# Design review: a helical minibinder against interleukin-15

Target, interleukin-15 (isoform IL15-S21AA): MVLGTIDLCSCFSAGLPKTEANWVNVISDLKKIEDLIQSMHIDATLYTESDVHPSCKVTAMKCFLLELQVISLESGDASIHDTVENLIILANNSLSSNGNVTESGCKECEELEEKNIKEFLQSFVHIVQMFINTS

Starting binder, 72 residues: NEEEERREKFIQRLERIQPRLDRVERRLEGAIEALENGDYEEAYRAAQAAEYISELAQQGLARVLRSIEAAQ

A model of the two together, with the target as the first chain:
Amino acid sequence: MVLGTIDLCSCFSAGLPKTEANWVNVISDLKKIEDLIQSMHIDATLYTESDVHPSCKVTAMKCFLLELQVISLESGDASIHDTVENLIILANNSLSSNGNVTESGCKECEELEEKNIKEFLQSFVHIVQMFINTS
Amino acid sequence: NEEEERREKFIQRLERIQPRLDRVERRLEGAIEALENGDYEEAYRAAQAAEYISELAQQGLARVLRSIEAAQ
């Protein structure tokens, strides 16, 4: 008999698949970044895709993650840096679990309109919700 | 029609890289100012931001260059 009983006691309390749980935690991190940014004057604009098509969600997510690091570096704030780092780790872990997804016909990052940080974070939340809803 | 649309997309991509390079310049100016004030921590942060944004711009430019080459 396997010792999976220990895992069952720990894992069953959540009930969520690992990748879906990661995306839920990513939303929490995005909200924390949103709160922390409100007291700061960062004038960066970021490549932001609105109305992401589900067939391009992985391509779009990679652009969001690259742009998010700009916020971290521009802020100079340790709490934002730590939150962004945690978010990127969670997102990359979830993307790796989806395997080798190949998407075609999707926009490159520099094809995207630049938006302010508030608009960027709102769009980021929307694409994460898409990952939760389509996983 | 399709060639004109492709050219317009190449132009648009290049135009969207320009603000990134402008931001790199501003971060470098900030790093220089911080060094003039002896603030090495701020200089490092500004230079680190400039380095990262430069890398993103270079990757975008490389993609556009490859696309233009393929269109020849």
């Amino acid at each position: 008999m396997v010792l999976g009983t220990i895992d069952l006691c720990s894992c069953f309390s959540a009930g969520l698949p690992k990748t879906e749980a990661n995306w839920v935690n990513v939303i929490s991190d995005l909200k924390k970044i949103e709160d922390l940014i409100q007291s700061m004057h960062i004038d960066a604009t970021l490549y932001t895709e609105s109305d992401v098509h589900p067939s391009c969600k992985v391509t779009a997510m990679k652009c969001f993650l690259l742009e998010l690091q700009v916020i971290s570096l521009e802020s100079g704030d340790a709490s934002i840096h730590d939150t962004v780092e945690n978010l990127i780790i969670l997102a990359n872990n979830s993307l790796s679990s989806n395997g080798n997804v190949t998407e075609s016909g999707c926009k490159e990052c520099e094809e995207l309109e630049e938006k302010n940080i508030k608009e960027f974070l709102q769009s980021f939340v929307h694409i994460v919700q898409m990952f939760i809803n389509t996983s | 029609n399709e060639e004109e649309e492709r050219r317009e997309k190449f132009i648009q991509r290049l135009e969207r890289i320009q603000p990134r390079l402008d931001r790199v310049e501003r971060r470098l100016e900030g790093a220089i100012e911080a060094l003039e004030n002896g603030d090495y921590e701020e200089a490092y942060r500004a230079a680190q931001a400039a380095e990262y944004i430069s890398e993103l711009a270079q990757q975008g430019l490389a993609r556009v260059l490859r696309s233009i080459e393929a269109a020849q």

The site on the target combines a hydrophobic helical patch (Leu66, Val70, Leu73) with many acidic side chains, including Asp43, Glu67, Glu74 and a cluster from Glu108 to Glu114. The binder's first helix meets the acids and nearby loops with a row of arginines, while its second helix covers the patch and reaches the acidic cluster.

All structures and binding effects here are computational predictions, not experimental measurements. Each variant is built on and compared with the baseline, the best design up to that point.

## 1. R23K and L56V

With R23K and L56V in place, predicted engagement of the target is far worse than at baseline. Binder Arg23 bridges target Asp43 and Glu74, while binder Leu56 rests on target Leu66. Lysine may span the acids poorly and valine may fall short, but the variant cannot be placed reliably, and neither substitution is tested alone.

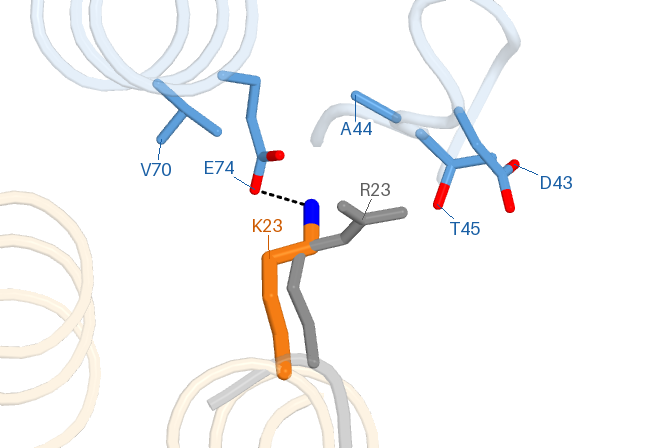
R23K near target Asp43 and Glu74, with the old side chain gray, the new one orange and target residues blue. Only one of the repeated predictions is pictured each time, with dashes for its possible hydrogen bonds; only those that persist from model to model count as bonds in the text.

## 2. Q48E

Swap in Q48E and the design is expected to bind much like the baseline, which stays. Glutamine and glutamate both lie against target Leu73 from the second helix, suggesting that this contact depends little on charge.

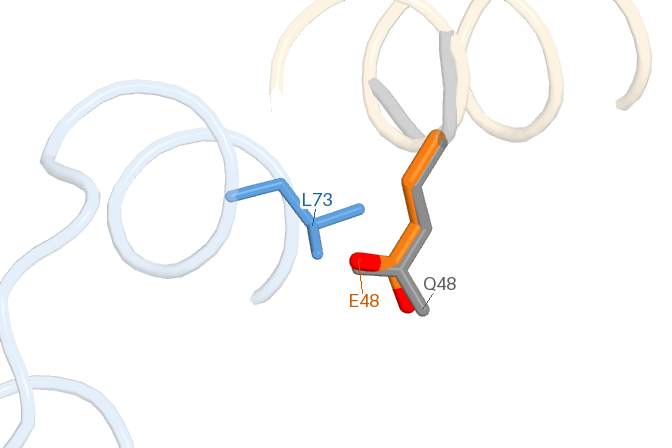
Q48E beside target Leu73.

## 3. R16E

Predicted affinity with R16E is severely compromised. Binder Arg16, on the first helix, hydrogen-bonds to the backbone of target Glu111 and lies along Glu111, Leu112 and Glu113. No dependable bound structure emerges with glutamate, which probably forfeits that bond and is repelled by the acidic cluster.

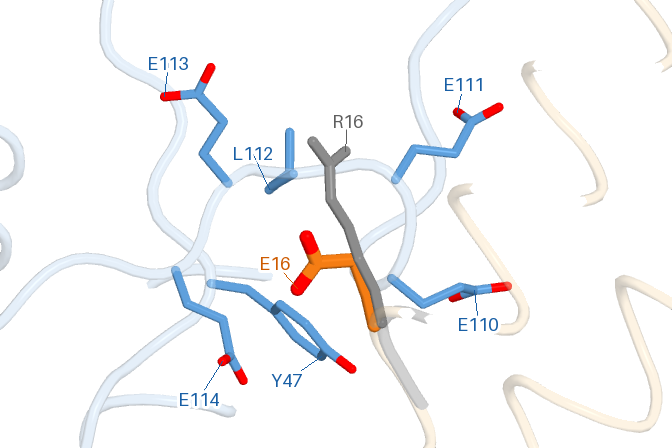
R16E among target Tyr47 and Glu110 through Glu114.

## 4. Q48M

Q48M appears to have essentially no effect on modelled binding, so binder Gln48 is retained. Methionine only grazes target Leu73, where glutamine packs against it. That contact seems to contribute little.

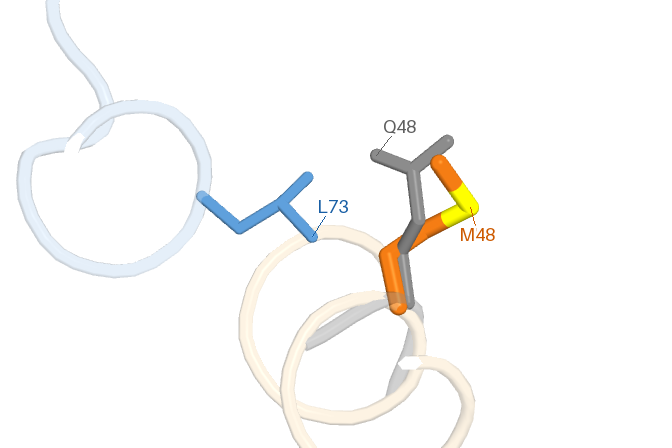
Q48M beside target Leu73.

## 5. R16M and G60L

What R16M with G60L does to predicted binding is reduce it sharply, leaving the binder's position uncertain. Methionine cannot donate the hydrogen bond that binder Arg16 gives the target backbone. Leucine adds bulk on the second helix, where binder Gly60 just brushes target Glu110. Either change could be responsible.

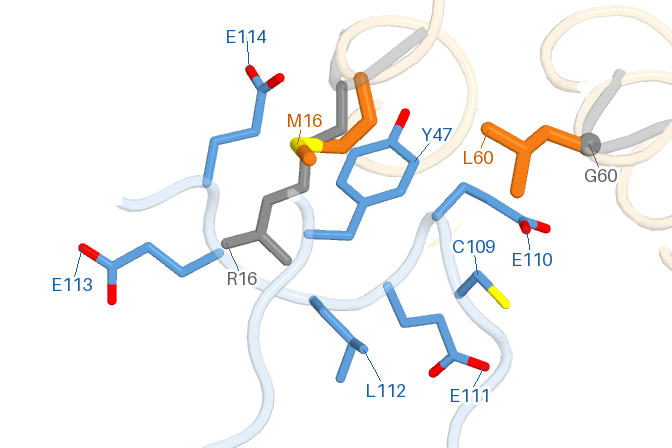
R16M and G60L laid onto the earlier design's pose, near target Tyr47 and Cys109 through Glu114.

## 6. I53H and G60H

In the variant with I53H and G60H, the binder's computed hold is far weaker. Binder Ile53 normally sits against target Val70, and binder Gly60 lies close to target Glu110. Histidine may be too polar for the first spot or too large for the second, but there is no trustworthy complex to inspect.

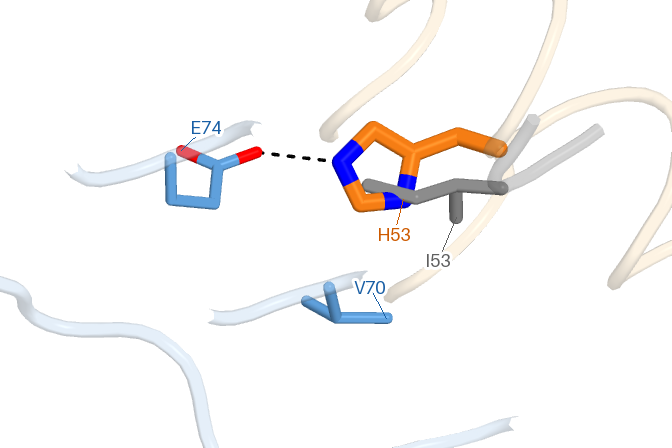
I53H near target Val70 and Glu74.

## 7. Y52V

With Y52V in place, the target is predicted to be engaged far less well. Binder Tyr52 spreads from the second helix across target Gln69, Val70 and Leu73 and hydrogen-bonds to the backbone of Leu66. Valine has neither the ring nor the hydroxyl, which may explain why no clear binding mode is found.

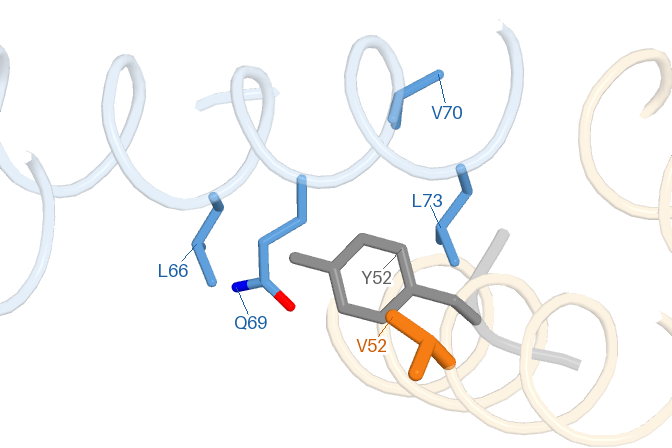
Y52V against target Leu66, Gln69, Val70 and Leu73.

## 8. R27K and G60S

Swap in R27K and G60S and the design ends up a stronger predicted binder, becoming the new baseline. On the first helix, Lys27 preserves arginine's packing and salt bridge with target Glu74. Binder Ser60 packs against and hydrogen-bonds to target Glu110, which glycine hardly reached, although binder Ile17 loses its contact there. The new bond is a plausible source of the gain, but neither substitution is isolated.

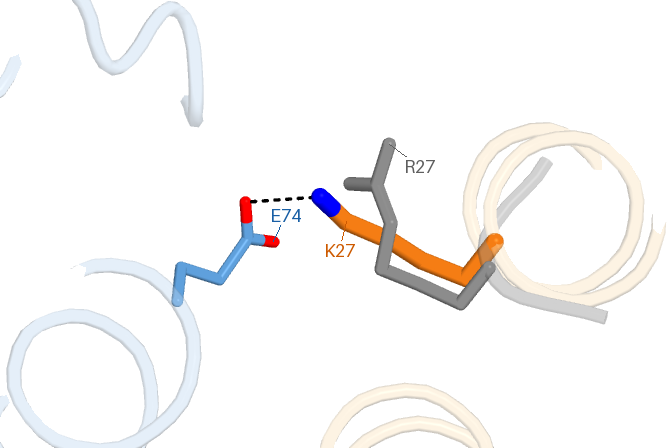
R27K beside target Glu74.

## 9. P19R

Predicted affinity with P19R is improved, and the substitution joins the baseline. Binder Pro19 scarcely reaches target Glu114, whereas arginine forms a salt bridge with it, replacing the one from binder Arg20. Binder Ile17 regains target Glu110. Binder Arg16 shifts its packing from target Glu111 to Tyr47 and adds a hydrogen bond to the Glu110 backbone. The added charge probably suits this acidic loop, and removing proline may also steady the first helix.

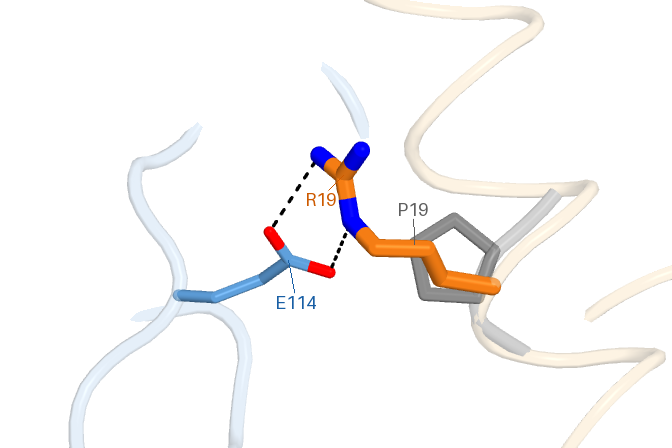
P19R beside target Glu114.

## 10. V64Q

V64Q appears to impair modelled binding and is not kept. Glutamine retains valine's packing from the second helix onto target Glu110 and adds a hydrogen bond. However, binder Arg13 loses its salt bridge to that glutamate, and binder Arg16 stops packing against target Leu112. The new bond may come at the cost of more useful contacts.

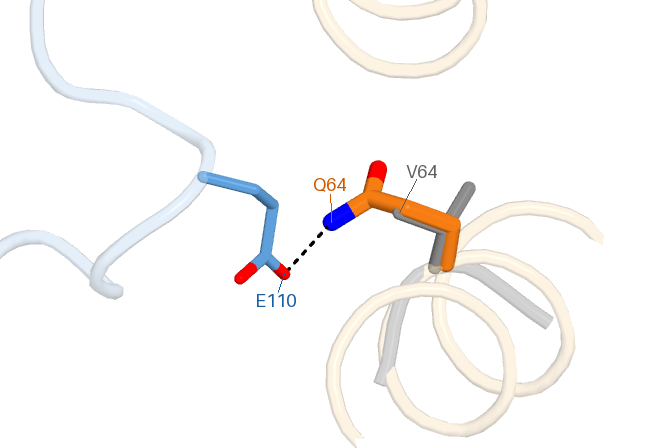
V64Q beside target Glu110.

## 11. R16E and S60G

The effect of R16E with S60G is to reduce predicted binding greatly. Binder Glu16 still touches target Tyr47, but loses arginine's hydrogen bonds to the backbone of Glu110, Glu111 and Leu112 and sits near the like charge of Glu114. Restoring binder Gly60 also removes serine's bond to target Glu110. Both may contribute, though R16E alone was already very damaging in variant 3.

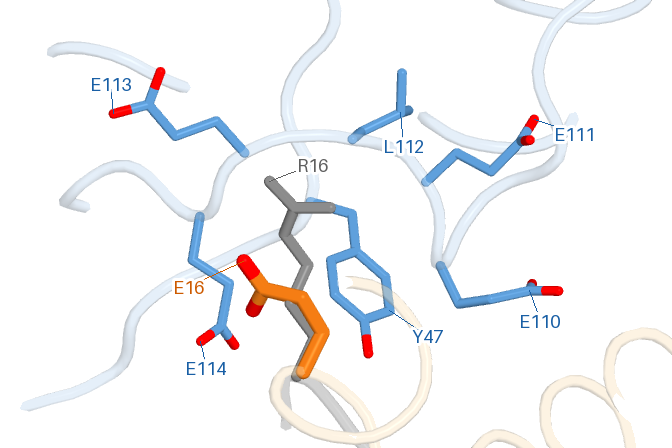
R16E near target Tyr47 and Glu110 through Glu114.

## 12. R16K

In the R16K variant, the binder's computed hold is about unchanged, and arginine stays. Lysine keeps the hydrogen bonds to the backbone of target Glu110, Glu111 and Leu112 and packs against Tyr47 and Glu114, while binder Ile17 slips off target Glu110. This suggests that the position needs a long, positive hydrogen-bond donor, which either residue supplies.

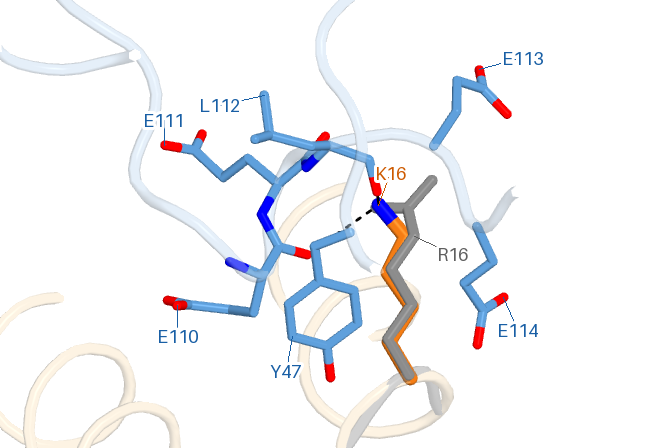
R16K among target Tyr47 and Glu110 through Glu114.

## 13. R16M and Y52N

With R16M and Y52N in place, predicted engagement is far worse. The model settles on no convincing complex. Methionine lacks the charge and donor groups that binder Arg16 offers the acidic cluster, and asparagine is probably too small and polar to cover target Val70 and Leu73 as binder Tyr52 does. Their shares of the loss cannot be separated.

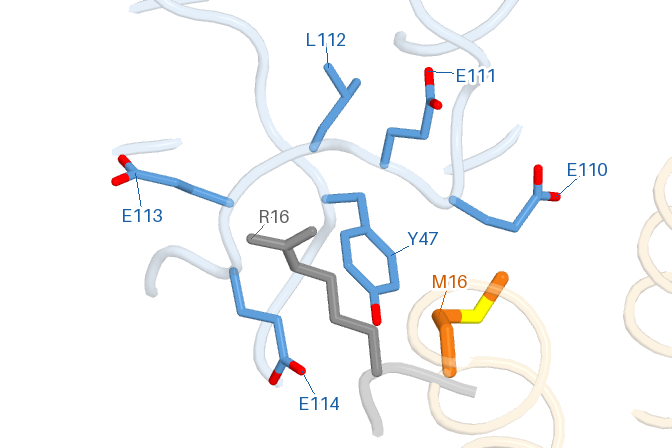
R16M near target Tyr47 and Glu110 through Glu114.

## 14. R19K and K27R

Swap in R19K and K27R and the design is expected to bind far more weakly. Both positions keep their salt bridges, to target Glu114 and Glu74 respectively. Binder Arg23, however, loses its bridges to target Asp43 and Glu74 while gaining a bond to the Thr45 backbone, and binder Arg13 gains a bridge to target Glu111. The disturbance of Arg23 may matter, but the contacts do not fully explain so large a drop or show which substitution causes it.

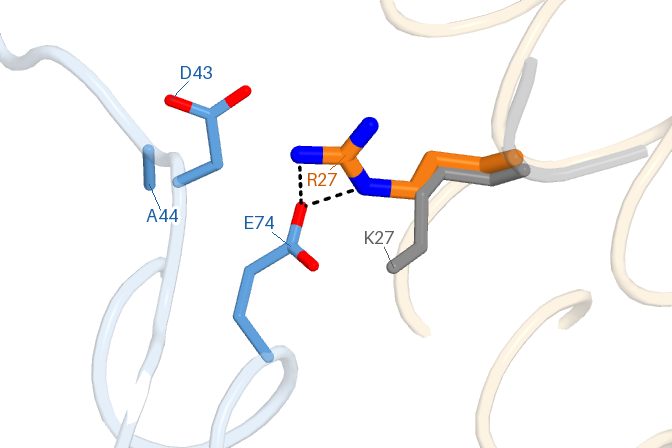
K27R with target Asp43, Ala44 and Glu74.

## 15. Y52E and R63Y

Predicted affinity with Y52E and R63Y is badly compromised, and the bound arrangement is unresolved. Y52E replaces the ring over the target's hydrophobic patch with an acid. R63Y removes the second-helix charge that pairs with target Glu108 and Glu110. Each makes the binder more negative, which probably suits this site poorly.

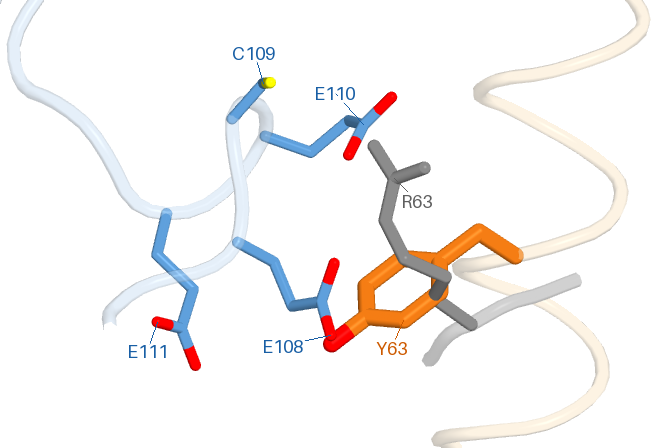
R63Y near target Glu108 through Glu111.

## 16. R13H and R16I

R13H with R16I appears to impair modelled binding severely, so the baseline stands. Histidine, mostly neutral, is unlikely to keep binder Arg13's salt bridge to target Glu110, and isoleucine's side chain cannot make binder Arg16's bonds to the target backbone. The variant has no reliable placement, and either loss could contribute.

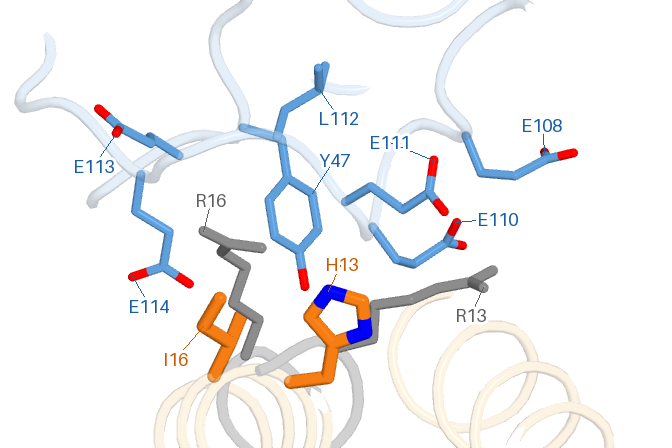
R16I and R13H near target Tyr47, Glu108 and Glu110 through Glu114.

## The final design

The best design carries P19R, R27K and G60S and is predicted to bind far better than the start.

Final sequence: NEEEERREKFIQRLERIQRRLDRVERKLEGAIEALENGDYEEAYRAAQAAEYISELAQQSLARVLRSIEAAQ

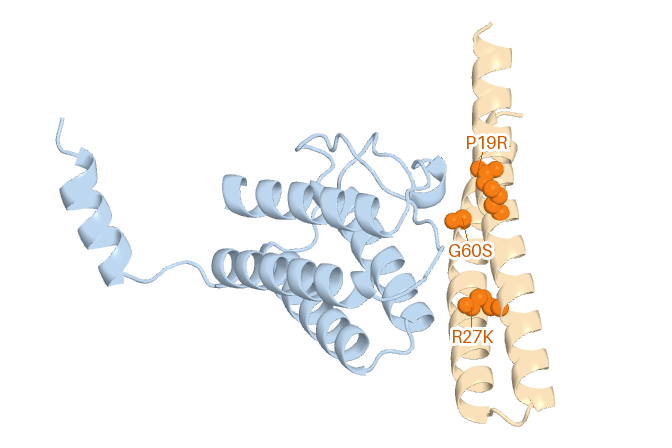
The final complex, with the target pale blue, the binder pale orange and side chains that differ from the start as orange spheres.

## What this target wants

The predictions favor a positively charged first helix. Binder position 16 does best with arginine or lysine, donating hydrogen bonds to the backbone of target Glu110 through Leu112. Arginine is preferred to proline at binder position 19, facing target Glu114. Binder Arg13, Arg20, Arg23 and Lys27 pair with further acids. Arginine and lysine are not freely interchangeable along this helix, so each exchange needs checking.

On the second helix, the predictions favor Tyr52 over the hydrophobic patch, alongside nonpolar Ile53 and Leu56. Near target Glu110, the favored binder has a small donor in Ser60, a positive charge in Arg63 and valine rather than glutamine at 64. The evidence for binder positions 13, 23, 27, 53, 56, 60 and 63 comes only from paired substitutions, and Arg20 is untested. Binder position 48 tolerates both glutamate and methionine.

The predictions argue against acidic or nonpolar side chains at binder position 16, against losing the tyrosine at 52 and, less certainly, against bulk at 60. They also discourage adding a hydrogen bond that displaces an existing salt bridge.